# A minibinder against Lactococcus precorrin-2 dehydrogenase

The target was precorrin-2 dehydrogenase from Lactococcus, an enzyme of siroheme synthesis; the sequence used may represent one domain.

Target sequence: MIPILYDLRDTKILVIGGGKVATRKILRLSQENADITVIAPDISQTIASLVSANKILRRPFQIGDTTGYDMIFICTSDQLTNQKIVKEIQPYQLLNDTTNHDKSTFFSMAEIDYKNIKITLSSGGLNPSEIKKIKEKLVTFLHEKN

The starting minibinder had 66 residues: DLPKKVADYLPGGDEVVTEEEGDAAIDALADKLGMTFDEFMQLVQKNYKNINSADKFYQYFKKLLQ

Predicted complex (target, then binder):
Amino acid sequence: MIPILYDLRDTKILVIGGGKVATRKILRLSQENADITVIAPDISQTIASLVSANKILRRPFQIGDTTGYDMIFICTSDQLTNQKIVKEIQPYQLLNDTTNHDKSTFFSMAEIDYKNIKITLSSGGLNPSEIKKIKEKLVTFLHEKN
Amino acid sequence: DLPKKVADYLPGGDEVVTEEEGDAAIDALADKLGMTFDEFMQLVQKNYKNINSADKFYQYFKKLLQ
């Protein structure tokens, strides 16, 4: 894996799920002018305020729904549904499975914003508690220097 | 410190492998503010310009709880 800055403009994103996890992910993605489509039977009010109504499909996931999307977020806990999603993902599609780290092809990194600089930290998901400790030390260091 | 913990899951970003911990922290902060999860998230959305970093988020909600 390599760290990258990825421009989400013109990226077609599918979020499967409409609960708390989906809400957090969509809030962040919406700040990047991403093209977001959401599929879930139940959609939070916050998601409904962030995503255009014609991009919200109020129903369960159906086989074939990932077709035409560049980036897919699995934000449901239904294991059978999640297995179907993972099985249909093509090699060109980016997958973040919020319920199974081993199925994801990309991950969020820890972030520090310092002035106009973004500092990112990752252990590849292997040691998130150590990343949190290092992040705290770096934040303290940066505030002491200024 | 509950605002600092939530800042790591919202705008600060974390190397998250346990989404449940993030959701629980947000629920706890919302509860202290007398809000539902959805009301809290809408407040964050509305003010995102002023709380779009971990430090800004922390200062905003630390003050709001005082």
């Amino acid at each position: 894996m390599i760290p990258i800055l990825y421009d989400l403009r013109d990226t077609k994103i599918l979020v499967i799920g409409g609960g708390k996890v989906a809400t957090r992910k969509i809030l962040r993605l919406s700040q990047e002018n991403a093209d977001i489509t959401v599929i879930a039977p139940d959609i939070s009010q916050t998601i409904a305020s962030l995503v255009s109504a014609n991009k919200i499909l109020r129903r369960p996931f159906q086989i074939g729904d990932t077709t035409g999307y560049d980036m897919i977020f699995i934000c449901t806990s239904d294991q059978l549904t999640n297995q179907k999603i993972v099985k249909e993902i093509q090699p060109y599609q980016l997958l973040n499975d919020t319920t199974n780290h081993d199925k994801s092809t990309f991950f969020s990194m820890a972030e520090i914003d310092y002035k106009n600089i973004k500092i990112t930290l990752s252990s590849g998901g292997l040691n998130p508690s150590e990343i949190k400790k290092i992040k705290e030390k770096l934040v303290t260091f940066l505030h002491e220097k200024n | 410190d509950l605002p600092k913990k939530v800042a790591d899951y919202l705008p600060g970003g974390d190397e998250v492998v346990t989404e449940e911990e993030g959701d629980a922290a947000i629920d706890a902060l919302a509860d202290k503010l007398g809000m539902t999860f959805d009301e809290f998230m809408q407040l964050v959305q509305k003010n995102y310009k002023n709380i779009n970093s971990a430090d800004k988020f922390y200062q905003y909600f630390k003050k709001l709880l005082q």

The target's site included a basic helix bearing Lys20, Arg24, Lys25 and Leu27, a neighboring helix around Thr46, the loop and strand from Phe107 to Glu111, and the stretch from Ser122 to Lys135. The binder met it with three helices and the loop after helix 1. All structures were computed, and every statement about binding is a prediction from a modeled interface, with nothing measured.

## The binder's loop and flanking helices

The first design combined E19K and D27E in helix 2. Glu19 had formed salt bridges with target Arg24 and Lys25, and Asp27 with target Lys20. The result was a large predicted loss, and the starting sequence remained the working design. No reliable binding arrangement emerged. Lysine facing a basic patch was a plausible cause, though D27E may have contributed.

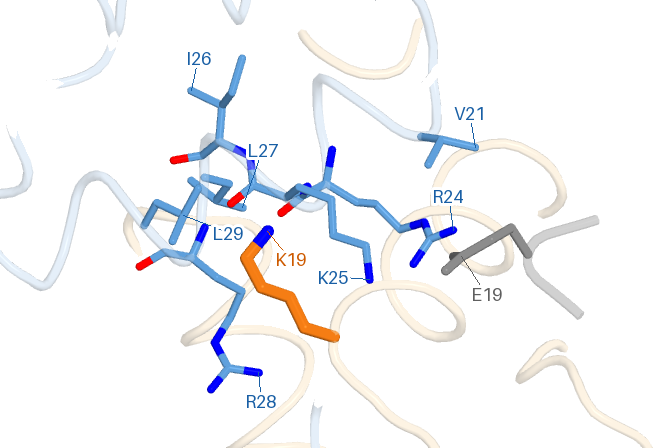
E19K near target Val21, Arg24 and Lys25, overlaid on the earlier pose, with the old side chain gray, the new one orange and target residues blue. The close-ups each come from a single predicted structure, whose polar contacts are dashed; the text goes by what most predictions agree on, which may be fewer bonds.

P11A and V16L changed a helix 1 proline that grazed target Arg28 and a loop valine with no consistent contact. Predicted binding was improved, and both mutations entered the working design. Ala11 made a backbone hydrogen bond with target Glu111, while Leu16 lay against target Ala110, Ile131, Lys132 and Lys135. Binder Asp14 also gained target Lys25, Asn96 and Phe107. Alanine's backbone NH, which proline lacks, and leucine's longer reach could each have helped.

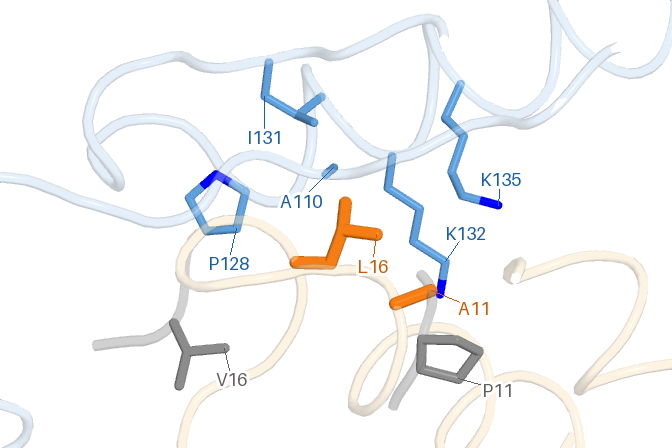
V16L and P11A near target Ala110, Ile131, Lys132 and Lys135, with the old binder overlaid on the new pose.

L16F and E19W put aromatic rings in place of that leucine, beside target Ile131, and the glutamate paired with target Arg24 and Lys25. Predicted binding was weaker. Phe16 only brushed target Pro128, and Trp19 contacted target Val21, Arg24, Lys25 and Thr98 without salt bridges. Either poor ring fit or lost charge pairing could have been responsible.

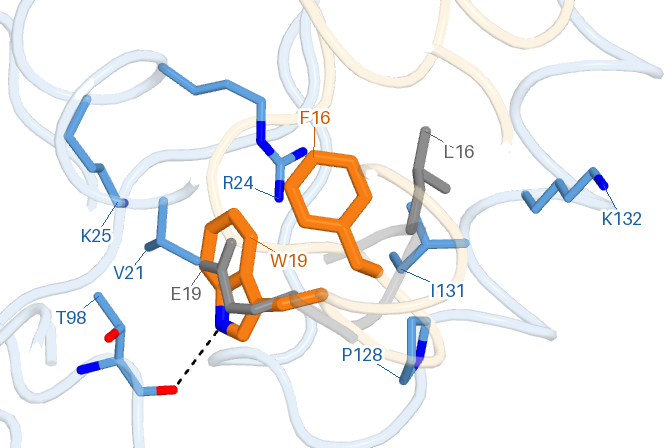
E19W and L16F with target Val21, Arg24, Lys25, Pro128 and Ile131.

Y9W and D14Q came next. Tyr9, in helix 1, had hydrogen-bonded to target Arg24; Asp14 had tied the loop to target Lys25, Asn96, Phe107 and Ser108. The pair was expected to hurt. Trp9 kept its packing and backbone bond to Arg24 but lost the side-chain bond. Gln14 still bonded to Asn96 and Ser108 but lacked the salt bridge, suggesting a thinner polar network overall.

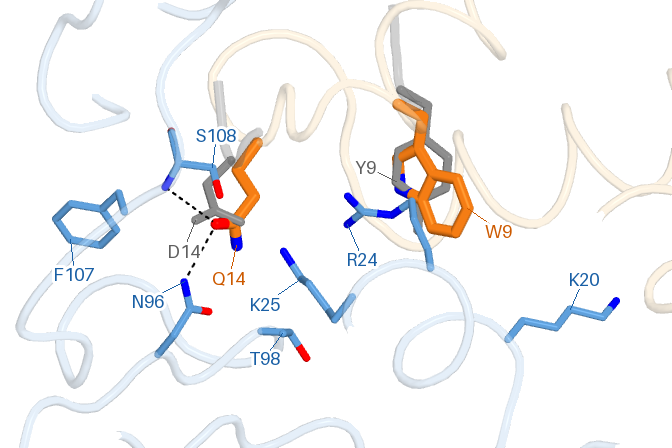
D14Q and Y9W with target Arg24, Lys25, Asn96 and Ser108.

A11V and D14S altered the same aspartate and the alanine bonded to target Glu111. This design gave a predicted loss. Val11 scarcely reached Glu111, and Ser14 held no lasting contact. Serine may have been too short and uncharged for the network, and branched valine may have suited the helix poorly.

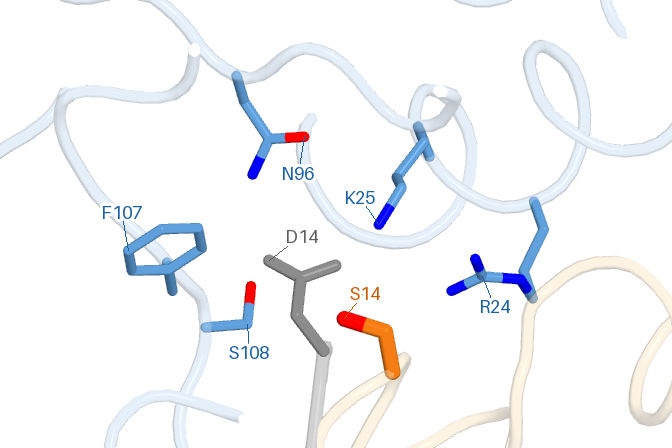
D14S with target Lys25, Asn96, Phe107 and Ser108.

D14A removed the carboxylate facing target Lys25, while S53E changed a later loop residue that skimmed target Asp113. Predicted binding was much weaker. Ala14 merely grazed target Pro128, Glu53 found no stable partner, and binder Asp8 lost its salt bridge to target Lys135. Losing the loop's anchor may have shifted the binder, although an added acid near Asp113 could also have mattered.

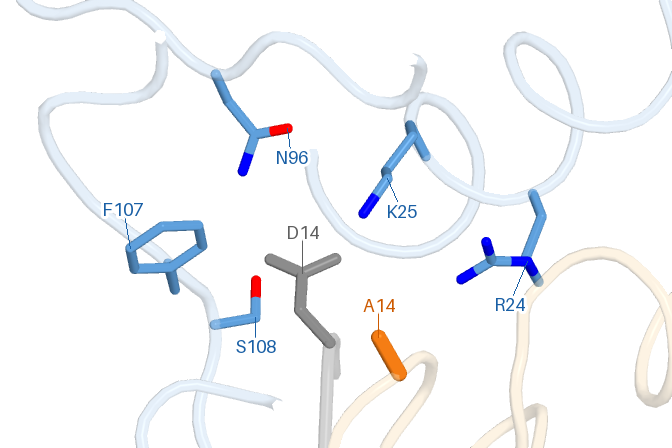
D14A with target Lys25, Asn96, Phe107 and Ser108.

## The outer contacts of helices 1 and 3

D8S and Y48R replaced the helix 1 aspartate paired with target Lys135 and the helix 3 tyrosine resting on target Leu27 and Gln31. Together they were predicted to be highly damaging. The complex could not be modeled with confidence. Both mutations made the binder more positive, which probably suited this basic surface badly.

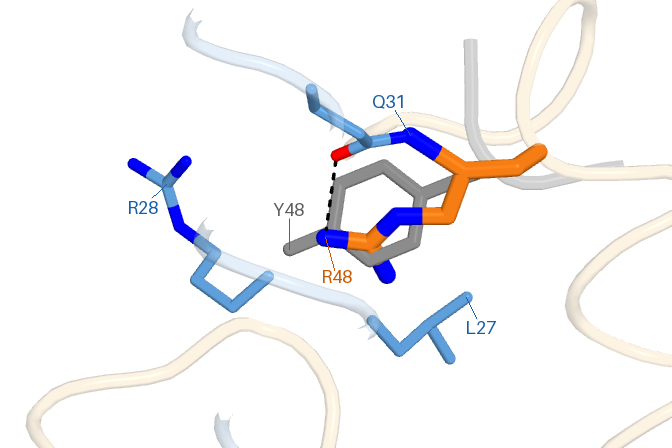
Y48R with target Leu27, Arg28 and Gln31.

K4R alone changed the helix 1 lysine that formed a salt bridge with target Glu136. A large predicted loss followed. Arg4 made no persistent contact, and the bond from binder Ala11 to target Glu111 disappeared. Since charge was preserved, arginine's length or broader tip may have been the difficulty.

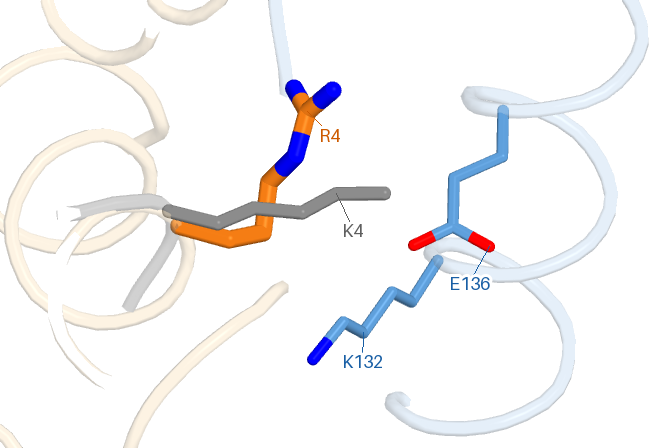
K4R with target Lys132 and Glu136.

E15D and Q45N each shortened a side chain. Loop residue Glu15 had touched target Met109 and Ala110 and hydrogen-bonded along target Ser122 to Gly125; Gln45, in helix 3, had lain against target Leu27 and Leu50. Predicted binding was reduced. Asp15 retained only part of the network, and Asn45 reached Leu27 alone. Reach seemed to matter at one or both positions.

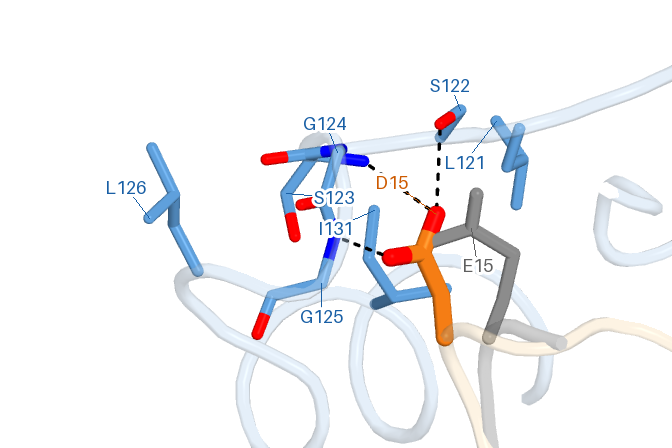
E15D with target Ser122, Ser123, Gly124 and Gly125.

D27E returned, this time with D38T. Asp27 had paired with target Lys20, and Asp38, in helix 3, had hydrogen-bonded to the backbone of target Gln45 and Thr46. The combination was expected to hurt severely. It yielded no dependable pose. Aspartate is well suited to capping the start of a target helix, and threonine may have failed at this. However, both designs containing D27E lacked a reliable pose, so that mutation remained suspect.

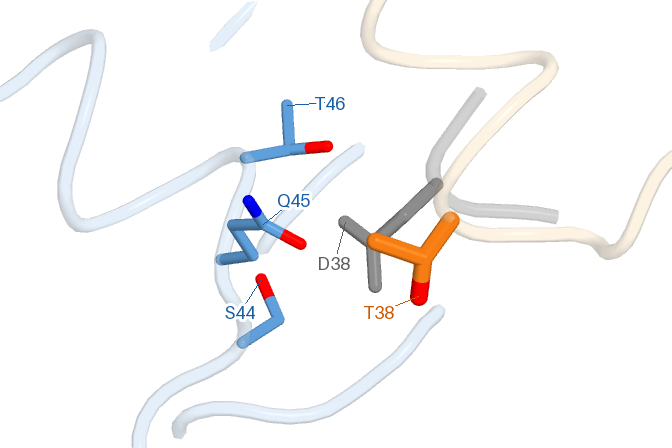
D38T with target Ser44, Gln45 and Thr46.

## Around the target's Arg24 and glycine loop

E19R, on its own, reversed the charge facing target Arg24 and Lys25. Predicted binding was weaker. Arg19 still touched target Val21 and added a hydrogen bond to target Thr98, but the salt bridges were gone. Together with the lysine and tryptophan designs, this suggested that position 19 needed an acid.

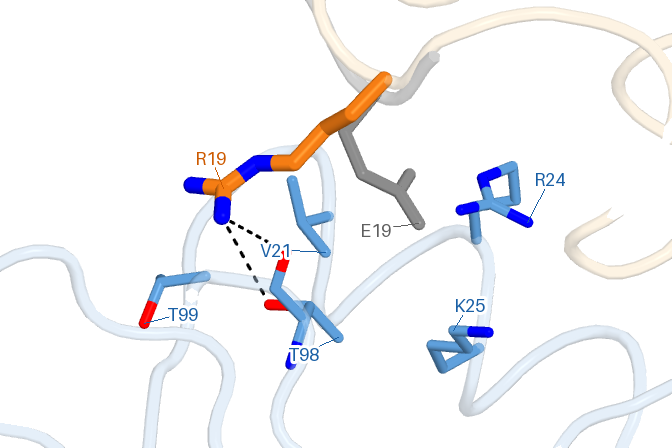
E19R with target Val21, Arg24, Lys25 and Thr98.

G13N added a side chain to the loop glycine whose backbone bonded to target Arg24. It was predicted to be damaging. Asn13 reached target Ala110 and Glu111, but binder Ala11 lost its own bond to Glu111. Binder Asp14 gained a salt bridge with Arg24 while losing target Asn96 and Phe107. Glycine probably allowed a more favorable loop shape.

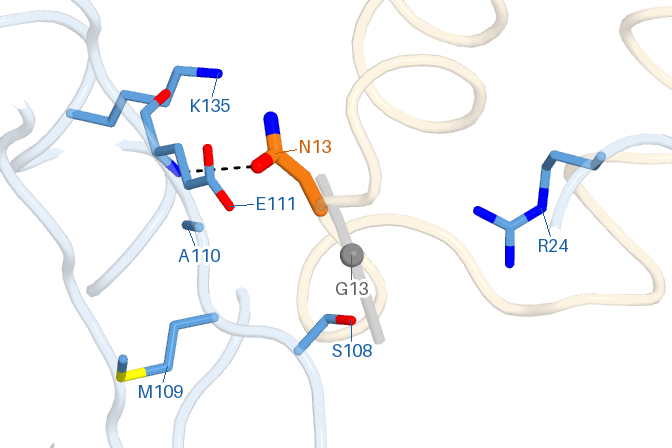
G13N with target Arg24, Ala110 and Glu111.

E15H and Q45M revisited the glutamate bonded along target Ser122 to Gly125 and the glutamine against target Leu27 and Leu50. They brought a predicted gain and joined the working design. His15 settled against target Phe107, Gly124 and Gly125, while Met45 covered both leucines and target Ser49. Binder Asp55, in helix 4, gained target His143, though Leu16 and Glu19 lost some contacts. A flat ring against glycines and a nonpolar chain against leucines both made chemical sense, but their contributions were not separated.

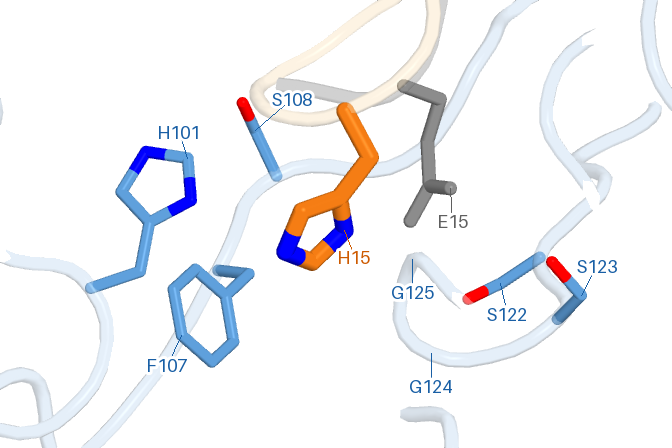
E15H with target Phe107, Ser122, Gly124 and Gly125.

N52K placed a positive charge in the loop after helix 3, where asparagine had only grazed target Asp113. Predicted binding was reduced. Lys52 was just as peripheral and formed no salt bridge. Binder Asp55 lost its hydrogen bond to target His143, but the local contacts offered little explanation.

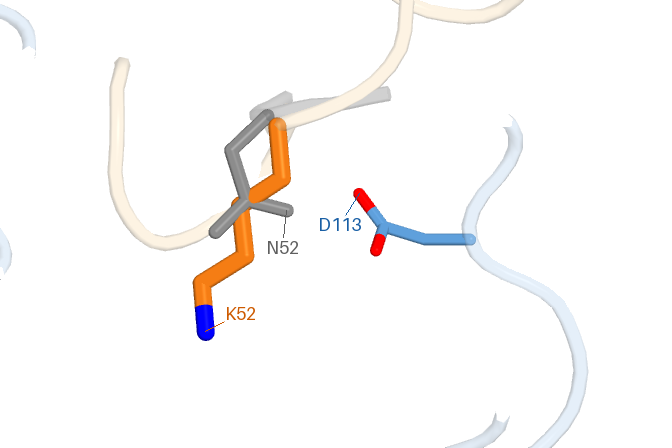
N52K beside target Asp113.

D23A trimmed a helix 2 aspartate that, in the working design, touched target Lys20 without a salt bridge. The mutation was predicted to be advantageous and was carried forward. Ala23 kept that contact. Binder Gly13 regained its bond to target Arg24, and Glu19 its salt bridge to target Lys25, while binder Tyr9 and Leu10 lost some contact with Arg24. Alanine may have steadied the helix or relieved repulsion between neighboring acids.

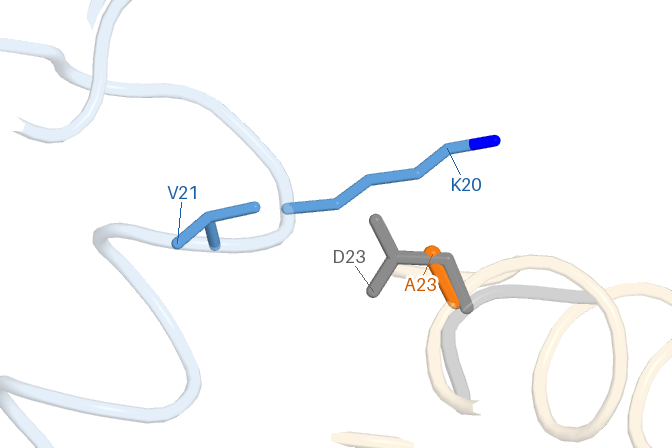
D23A with target Lys20 and Val21.

A11I enlarged the helix 1 alanine whose backbone bonded to target Glu111. It was expected to hurt. Ile11 preserved the bond, so the contacts did not account for the result. The earlier valine design was also consistent with branched side chains fitting poorly here.

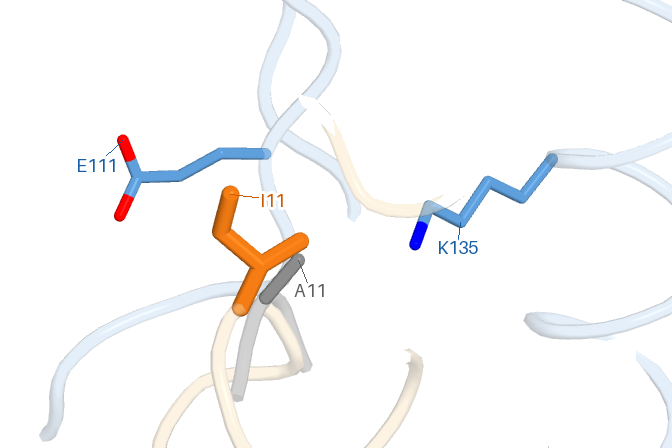
A11I with target Glu111 and Lys135.

H15D exchanged the loop histidine, which lay against target Phe107 and Gly124 and bonded to Gly125, for an acid. The outcome was a predicted loss. Asp15 hydrogen-bonded to target Ser122, Ser123 and Gly125 but gave up Phe107 and Gly124. The ring's packing appeared to be worth more than these polar contacts, although histidine was never compared with glutamate in isolation.

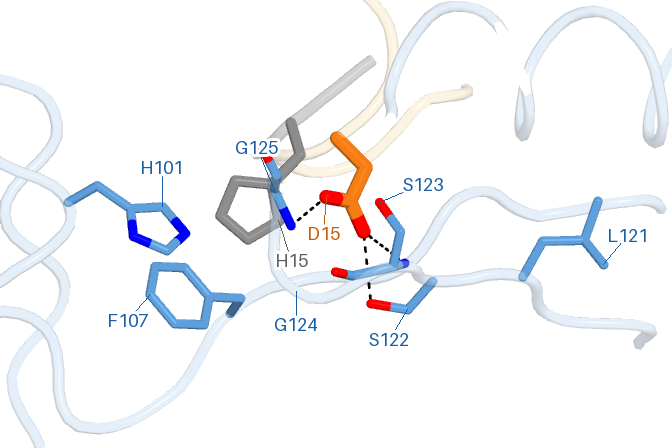
H15D with target Phe107, Ser122, Ser123, Gly124 and Gly125.

## The whole interface

The best design carried P11A, E15H, V16L, D23A and Q45M. Its interface was modeled confidently, and its predicted binding was much stronger than that of the start.

Final sequence: DLPKKVADYLAGGDHLVTEEEGAAAIDALADKLGMTFDEFMQLVMKNYKNINSADKFYQYFKKLLQ

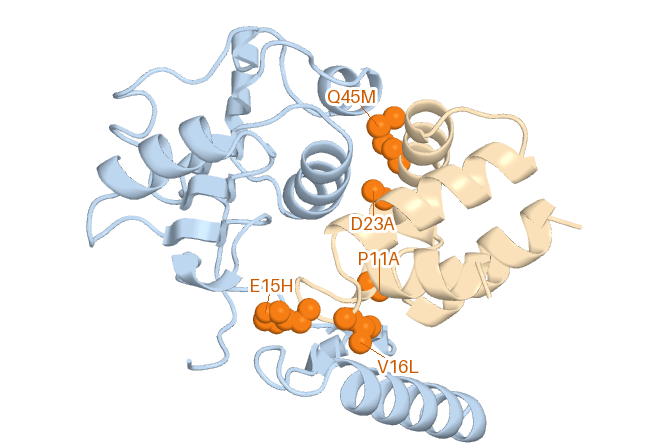
The final complex, with the target pale blue, the binder pale orange and side chains differing from the start as orange spheres.

The predictions favored acids placed to meet the target's basic residues, most clearly Glu19 against Arg24 and Lys25. Paired mutations also supported keeping binder Asp14 for target Lys25, Asn96 and Ser108, Asp8 for Lys135, Asp27 for Lys20, and Asp38 for the backbone around Thr46. Opposite target Glu136, binder position 4 did better with lysine than arginine.

Small residues were favored at binder Ala11, Gly13 and Ala23. Packing came from binder His15 by target Phe107 and the glycine loop, Leu16 by target Ile131, and Met45 and Tyr48 over target Leu27, though the evidence for the last three came from paired mutations. The predictions argued against positive charge at binder positions 19 and 52, branching at 11, a side chain at 13, aspartate at 15, and assuming that a conservative substitution would preserve a salt bridge.